A lone tryptophan, set among many acidic residues, marks this site on the target, a DUF7716 domain-containing protein. The binder is a helical minibinder of 74 residues. Every structure and every verdict on binding here comes from computation, and none has been measured.

Target sequence: MRSEQTLKSILESLDDFPWDHELYVKDAELKDSHAVALVLQDDAEVDRDSDDEPAFASSRGYQYFMPIADLQNVKDNLQQQDGCLTLEKLINAIRFYRQNDGFQTISS

Starting binder: MIELVRRLQKAGRENKKFEEDPEAREMAEELRRAIKRVHEAQKVPGEREAAAREAEEAIERGYEVLDEVRRRHQ

Computed backbone of the complex, before any changes:
Amino acid sequence: MRSEQTLKSILESLDDFPWDHELYVKDAELKDSHAVALVLQDDAEVDRDSDDEPAFASSRGYQYFMPIADLQNVKDNLQQQDGCLTLEKLINAIRFYRQNDGFQTISS
Amino acid sequence: MIELVRRLQKAGRENKKFEEDPEAREMAEELRRAIKRVHEAQKVPGEREAAAREAEEAIERGYEVLDEVRRRHQ
């Protein structure tokens, strides 16, 4: 199963995606939340290119970004620290997590 | 730990290609459980290192099983 939606739409409905799916993006810096991104399950039945990436993703310029499970954990962690969750805060926390292999700590 | 999850996923899907073989099927399930373990350990201080070590061991076993299964299907 695969889904193409804006990054914004995916992140606003993040808890609705299966934990064992993967997010693919065209821009790893996530500069534009209105850019289209891809969620798919990268399992044994998926056709792959010569770099062992899903052909559907690589043929459309998508690159592997992060597991849905990790994105959901980032959201949950951020929400525990800051009850006023916004898209901008979530994207910043995701960038931090990817760069630092760990959750962002929000200082008051 | 993102890279570690990717390695677990790869080992898992390679074993799942031989899911008719009960050893490969069980190994794919073990690798899937290891992925869950890694994600859960991210939420618990002090558990990251143990989960990473368990994941490394599961990956190694995954490729050992895969090699054995591939030989059976030559």

Each design makes one substitution in the parent, the best-scoring binder up to that point.

## Design 1

Q: Binder Arg6 sits in the first helix. What does p.Arg6Thr do?

A: The design scores far below the parent. Arg6 forms a salt bridge with target Glu53 and rests against target Tyr64. Short, neutral threonine cannot supply that bridge, a likely cause, although the new complex is too uncertain to inspect.

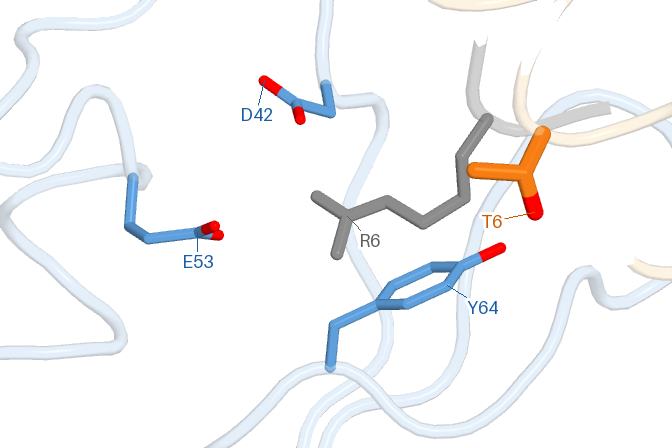
The site of p.Arg6Thr, with the old side chain in gray, the new one in orange, and target Asp42, Glu53 and Tyr64 in blue. Throughout, dashed lines are the polar contacts of just the one model drawn; the text counts only contacts that most of the models share.

## Design 2

Q: How does the hydrophobic substitution p.Arg6Ile fare?

A: The modelled interaction gets much weaker. Isoleucine could in principle lie against target Tyr64, but it has no charge to offer Glu53. No reliable placement of the binder emerges.

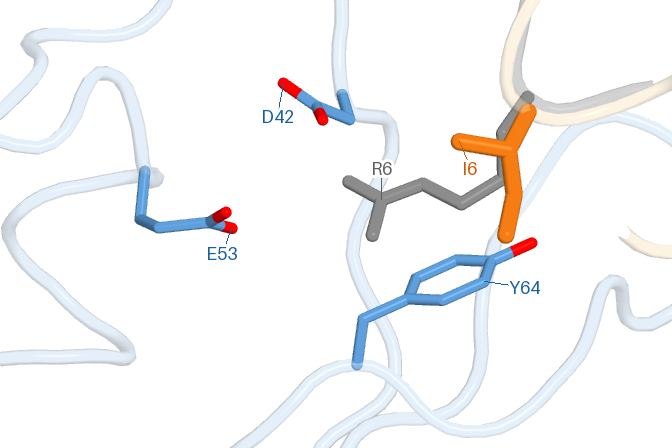
The p.Arg6Ile substitution beside target Asp42, Glu53 and Tyr64.

## Design 3

Q: What follows from a polar amide, p.Arg6Asn?

A: This design also falls far below the parent, with no trustworthy geometry. Asparagine can donate hydrogen bonds, but that apparently does not replace arginine's reach and charge near target Glu53.

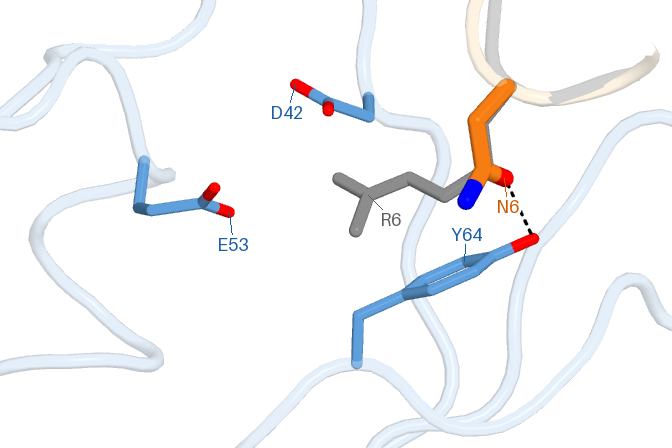
Target Asp42, Glu53 and Tyr64 around p.Arg6Asn.

## Design 4

Q: Binder Arg13 lies two turns along the same helix. What is the effect of p.Arg13Gln?

A: It greatly weakens the modelled interaction. Arg13 pairs with target Asp52 and lies against the target's loop residues Asp43, Ala44 and Arg48, despite sharing a charge with the last. Losing the salt bridge may outweigh any relief from repulsion, though the new contacts cannot be assigned.

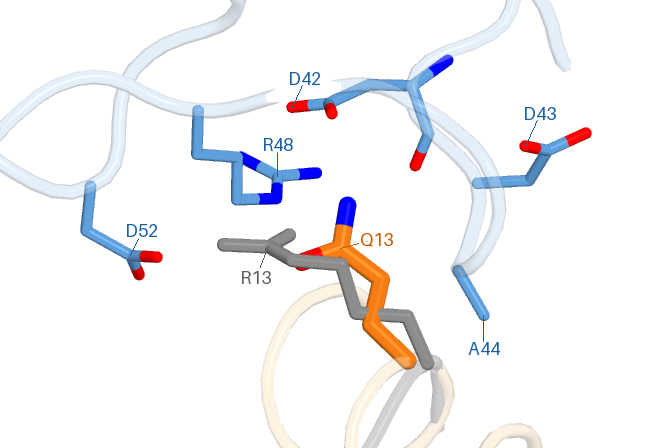
The p.Arg13Gln variant laid onto the parent's pose, with target Asp42, Asp43, Ala44, Arg48 and Asp52.

## Design 5

Q: And p.Arg13Lys, which exchanges one basic residue for another?

A: It scores far below the parent, and the binder's placement is uncertain. Positive charge alone seems insufficient. Arginine's flat guanidinium group can share hydrogen bonds and cover the target's loops in ways that lysine's compact amine may not.

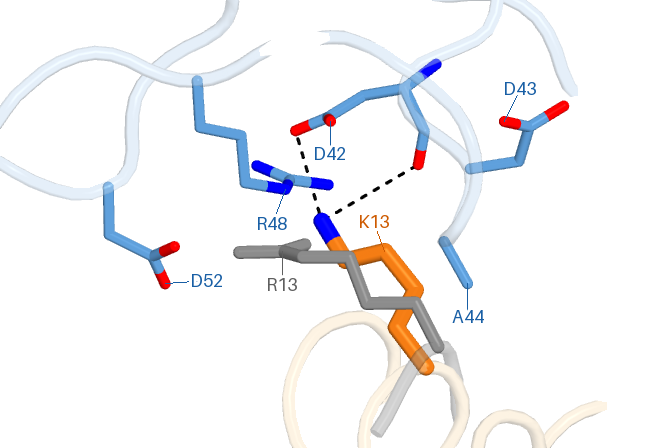
The p.Arg13Lys substitution among target Asp42, Asp43, Ala44, Arg48 and Asp52.

## Design 6

Q: In the second helix, p.Lys36Glu reverses a charge. What happens?

A: The modelled interaction gets weaker. Both side chains touch target Trp19, the site's tryptophan, but nearby binder Arg32 loses its salt bridge to target Asp20. The new carboxylate may compete for Arg32 or be repelled by the acidic surface.

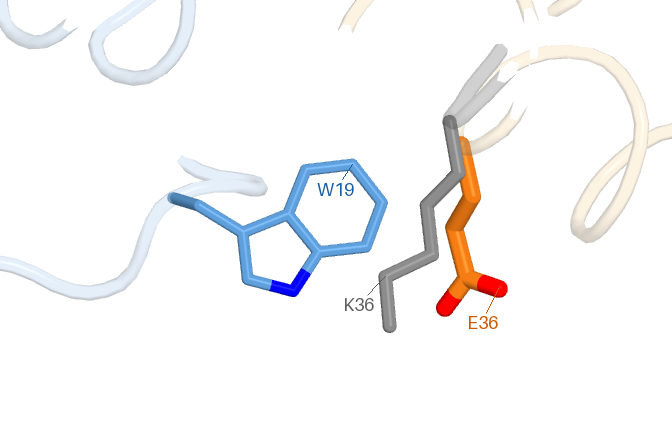
The p.Lys36Glu substitution next to target Trp19.

## Design 7

Q: How does a large aromatic ring, p.Arg13Trp, compare with the parent?

A: The design scores below it. Of arginine's target partners, tryptophan retains only Asp43, giving up Ala44, Arg48 and the bridge to Asp52. Binder Val5 gains a contact with target Pro67, apparently too little to compensate.

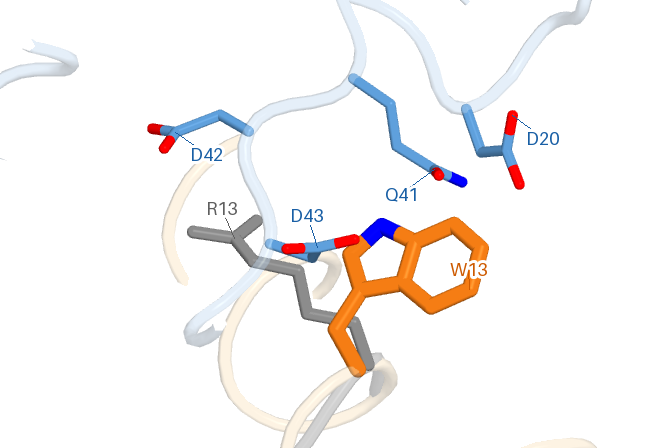
The p.Arg13Trp site, with the old binder laid onto the new pose near target Asp20, Gln41, Asp42 and Asp43.

## Design 8

Q: What comes of p.Lys36Met, which keeps a long side chain and removes its charge?

A: This design scores above the parent and takes its place. Met36 lies against target Trp19 as lysine did, and its nonpolar thioether plausibly suits the indole ring better. The first helix also adjusts: binder Gln9 and Arg13 now touch target Asp42, Arg13 leaves target Asp43, and binder Lys10 trades its salt bridge with target Asp52 for simple contact. The benefit may therefore not be wholly local.

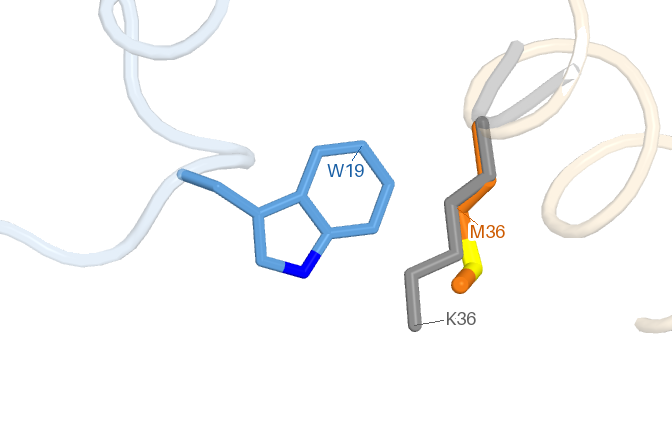
Target Trp19 beside p.Lys36Met.

## Design 9

Q: With Met36 carried forward, what does p.Arg32Lys do in the second helix?

A: It scores about level with the parent. Lysine preserves both the contact with target Trp19 and the salt bridge to target Asp20, and also presses against that aspartate. Either basic side chain seems adequate here. The parent keeps Arg32.

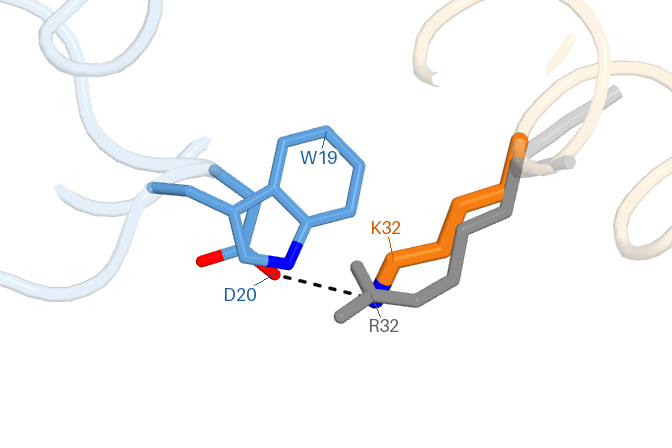
The p.Arg32Lys substitution with target Trp19 and Asp20.

## Design 10

Q: Further along that helix, p.His39Tyr exchanges one ring for another. How does it score?

A: Far below the parent. His39 nestles against target Trp19, Pro67 and Ala69 while hydrogen bonding to Asp70 and the backbone of Asn73. Tyrosine keeps the packing and touches Asp70, but makes neither bond, probably because its polar tip lies farther out. A new hydrogen bond from binder Gln42 to target Asp70 does not offset the change.

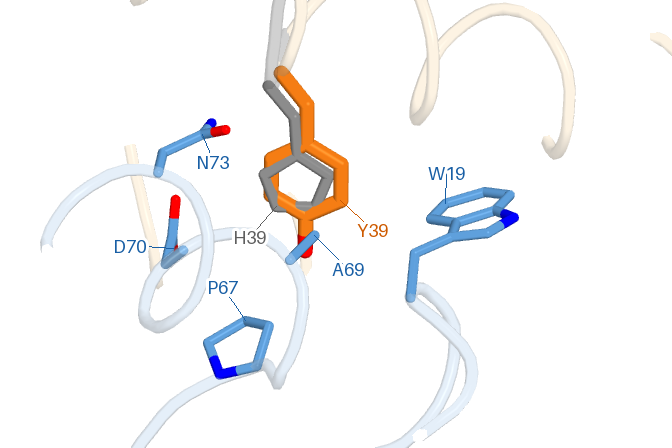
Target Trp19, Pro67, Ala69, Asp70 and Asn73 around p.His39Tyr.

## Design 11

Q: What happens when p.Arg6Phe puts a ring near target Tyr64?

A: The modelled interaction becomes far weaker. Aromatic rings can stack, but no dependable arrangement appears here. Phenylalanine's inability to pair with target Glu53 is a likely reason.

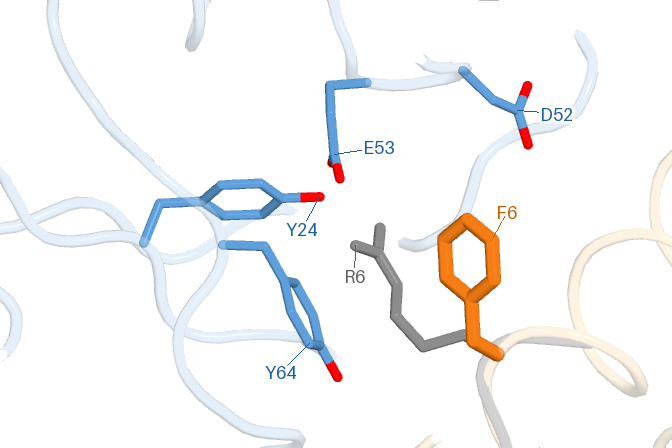
The p.Arg6Phe variant laid onto the parent's pose, with target Tyr24, Asp52, Glu53 and Tyr64.

## Design 12

Q: Where does p.Arg6Ala, with just a methyl group, place the design?

A: It lands far below the parent, and its contacts are unresolved. Alanine favors helices, so the cost probably comes from removing the side chain that reaches target Glu53 and Tyr64.

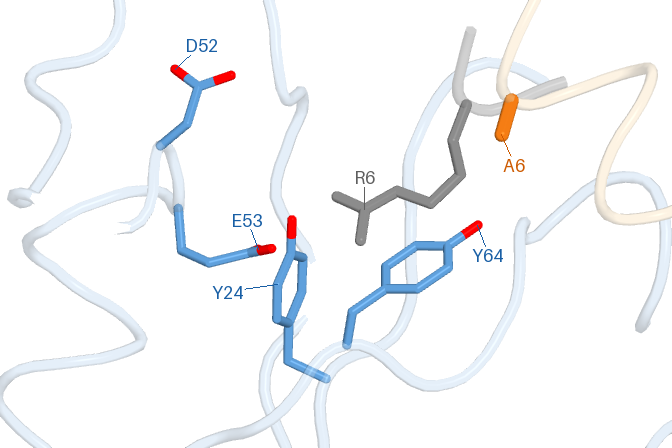
The p.Arg6Ala substitution near target Tyr24, Asp52, Glu53 and Tyr64.

## Design 13

Q: The binder has its own Arg48, in the third helix. What does p.Arg48Met do?

A: It weakens the modelled interaction. Arginine lies against target Asp101, forming a salt bridge to its side chain and a hydrogen bond to its backbone. Methionine can make neither and finds no lasting target contact, which probably explains the drop despite a new hydrogen bond from binder Gln42 to target Asn73.

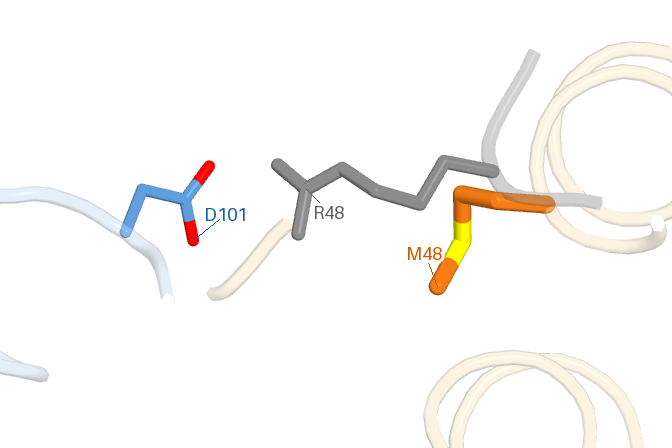
The binder's p.Arg48Met substitution beside target Asp101.

## Design 14

Q: How does p.Arg13Tyr, a ring bearing a hydroxyl, fare?

A: The design scores far below the parent. In this parent, Arg13 forms salt bridges with both target Asp42 and Asp52. Tyrosine touches target Asp43, Ala44 and Arg48 and hydrogen bonds to the last, apparently a poor trade for two charge pairs. Binder Glu14 also ends up near the like-charged target Asp52.

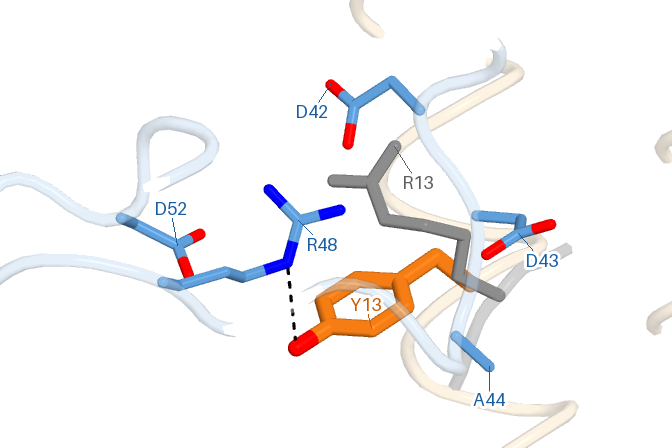
Target Asp42, Asp43, Ala44, Arg48 and Asp52 around p.Arg13Tyr.

## Design 15

Q: Glutamine is one carbon longer than asparagine. What is the result of p.Arg6Gln?

A: A much weaker modelled interaction. Gln6 still rests on target Tyr64, but the salt bridge to target Glu53 is gone. Because the packing survives, this is the clearest sign that the charge pair matters.

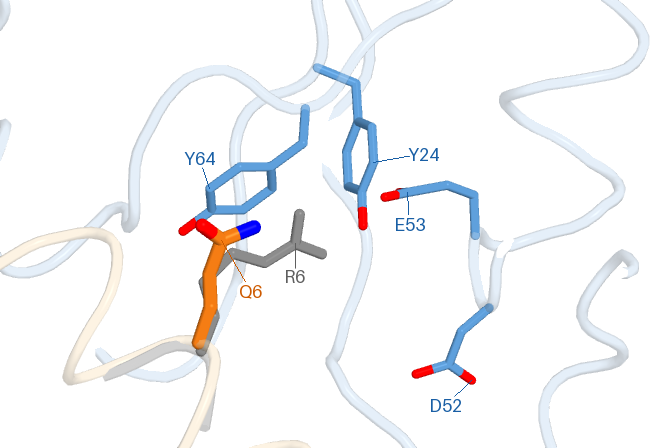
The p.Arg6Gln substitution with target Tyr24, Asp52, Glu53 and Tyr64.

## Design 16

Q: Binder Gln9 lies between Arg6 and Arg13 on the first helix. What does p.Gln9His do?

A: The modelled interaction gets stronger, and this design becomes the parent. Histidine keeps glutamine's contact with target Asp42 but drops its hydrogen bond to target Glu22, so its own contacts do not explain the gain. Changes elsewhere may contribute: binder Val5 meets target Pro67, and binder Lys10 regains its salt bridge to target Asp52.

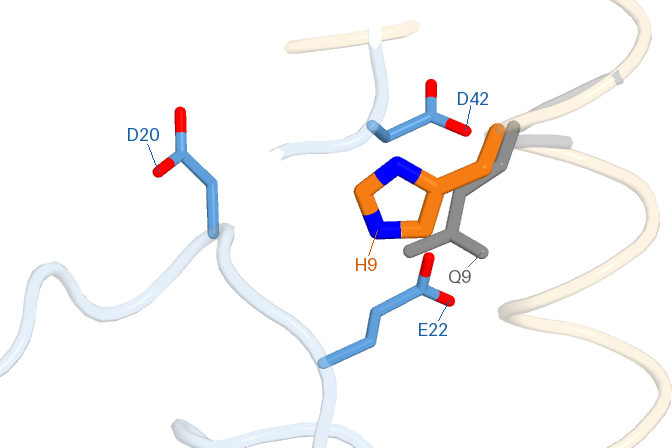
Target Asp20, Glu22 and Asp42 near p.Gln9His.

## Design 17

Q: In a parent carrying His9 and Met36, how does p.Arg13Met score?

A: It comes in far below that parent. Methionine touches target Asp42 and Asp43, but the bridges to Asp42 and Asp52 disappear, probably the main cost. Although binder His9 gains a hydrogen bond to the backbone of target Asp42, binder Ile2 and His39 both lose contact with target Pro67.

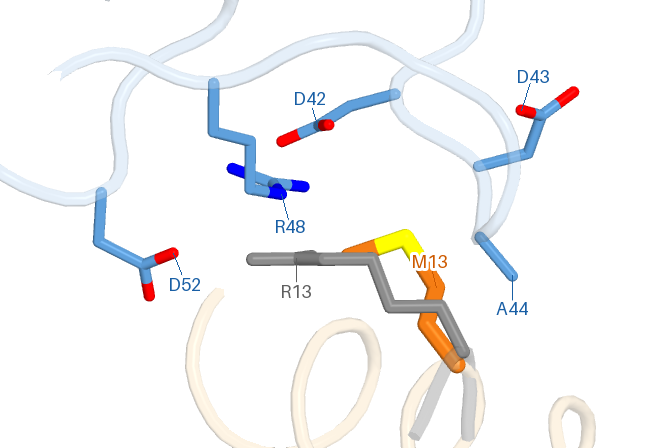
The p.Arg13Met substitution among target Asp42, Asp43, Ala44, Arg48 and Asp52.

## Design 18

Q: At the start of the first helix, p.Ile2Met replaces a branched side chain with a flexible one. What changes?

A: The score stays about the same. Ile2 touches target Tyr64, Met66 and Pro67. Methionine keeps Tyr64 and Pro67, while binder Val5 slips off that proline. This patch seems to accept either hydrophobic shape, and the parent keeps Ile2.

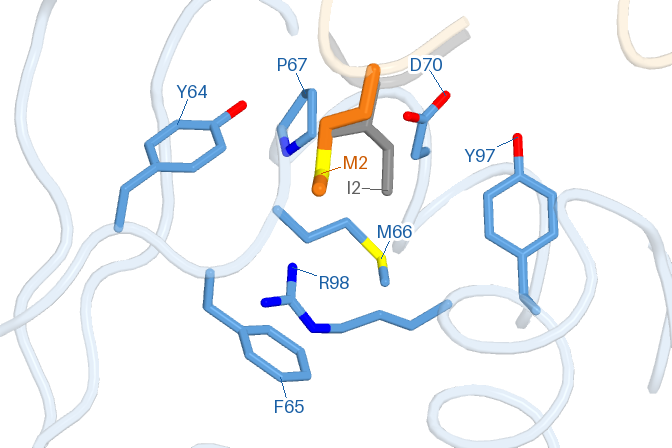
The p.Ile2Met substitution with target residues including Tyr64, Met66, Pro67 and Tyr97.

## What the target wants

The best binder overall is design 16, which carries p.Gln9His and p.Lys36Met. It scores far above the starting binder, and its interface is confidently predicted.

Final binder: MIELVRRLHKAGRENKKFEEDPEAREMAEELRRAIMRVHEAQKVPGEREAAAREAEEAIERGYEVLDEVRRRHQ

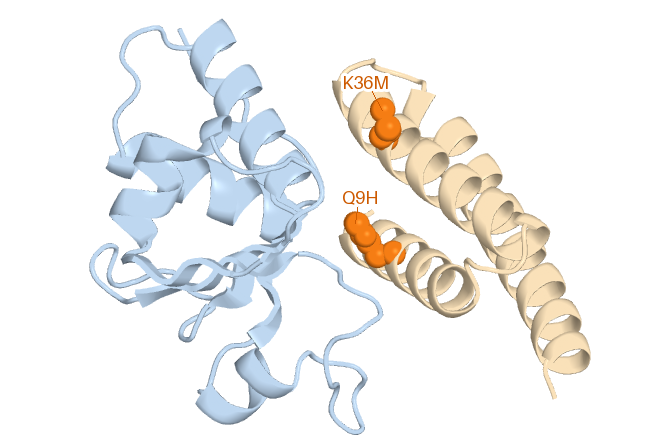
The whole final complex, with the target in pale blue, the binder in pale orange, and binder His9 and Met36 as orange spheres.

The predictions favor a binder that meets the target's acidic loops with well-placed positive charges. Arginine matters most at binder position 6, facing target Glu53, and position 13, facing target Asp42 and Asp52. Every replacement tried at either scores lower, including lysine at 13. Binder position 48 prefers arginine to methionine beside target Asp101, whereas position 32 accepts arginine or lysine beside target Asp20.

Around target Trp19, the predictions favor nonpolar methionine at binder position 36 and histidine at 39, where one small ring provides both packing and hydrogen bonds. Histidine also outscores glutamine at binder position 9, for less clear reasons, and position 2 takes either isoleucine or methionine.

The predicted pitfalls are neutral side chains in place of binder Arg6, Arg13 or Arg48, glutamate at position 36, and tyrosine at 39. At positions 6, 13 and 39, merely touching the target appears insufficient without the salt bridges or hydrogen bonds of the original side chain.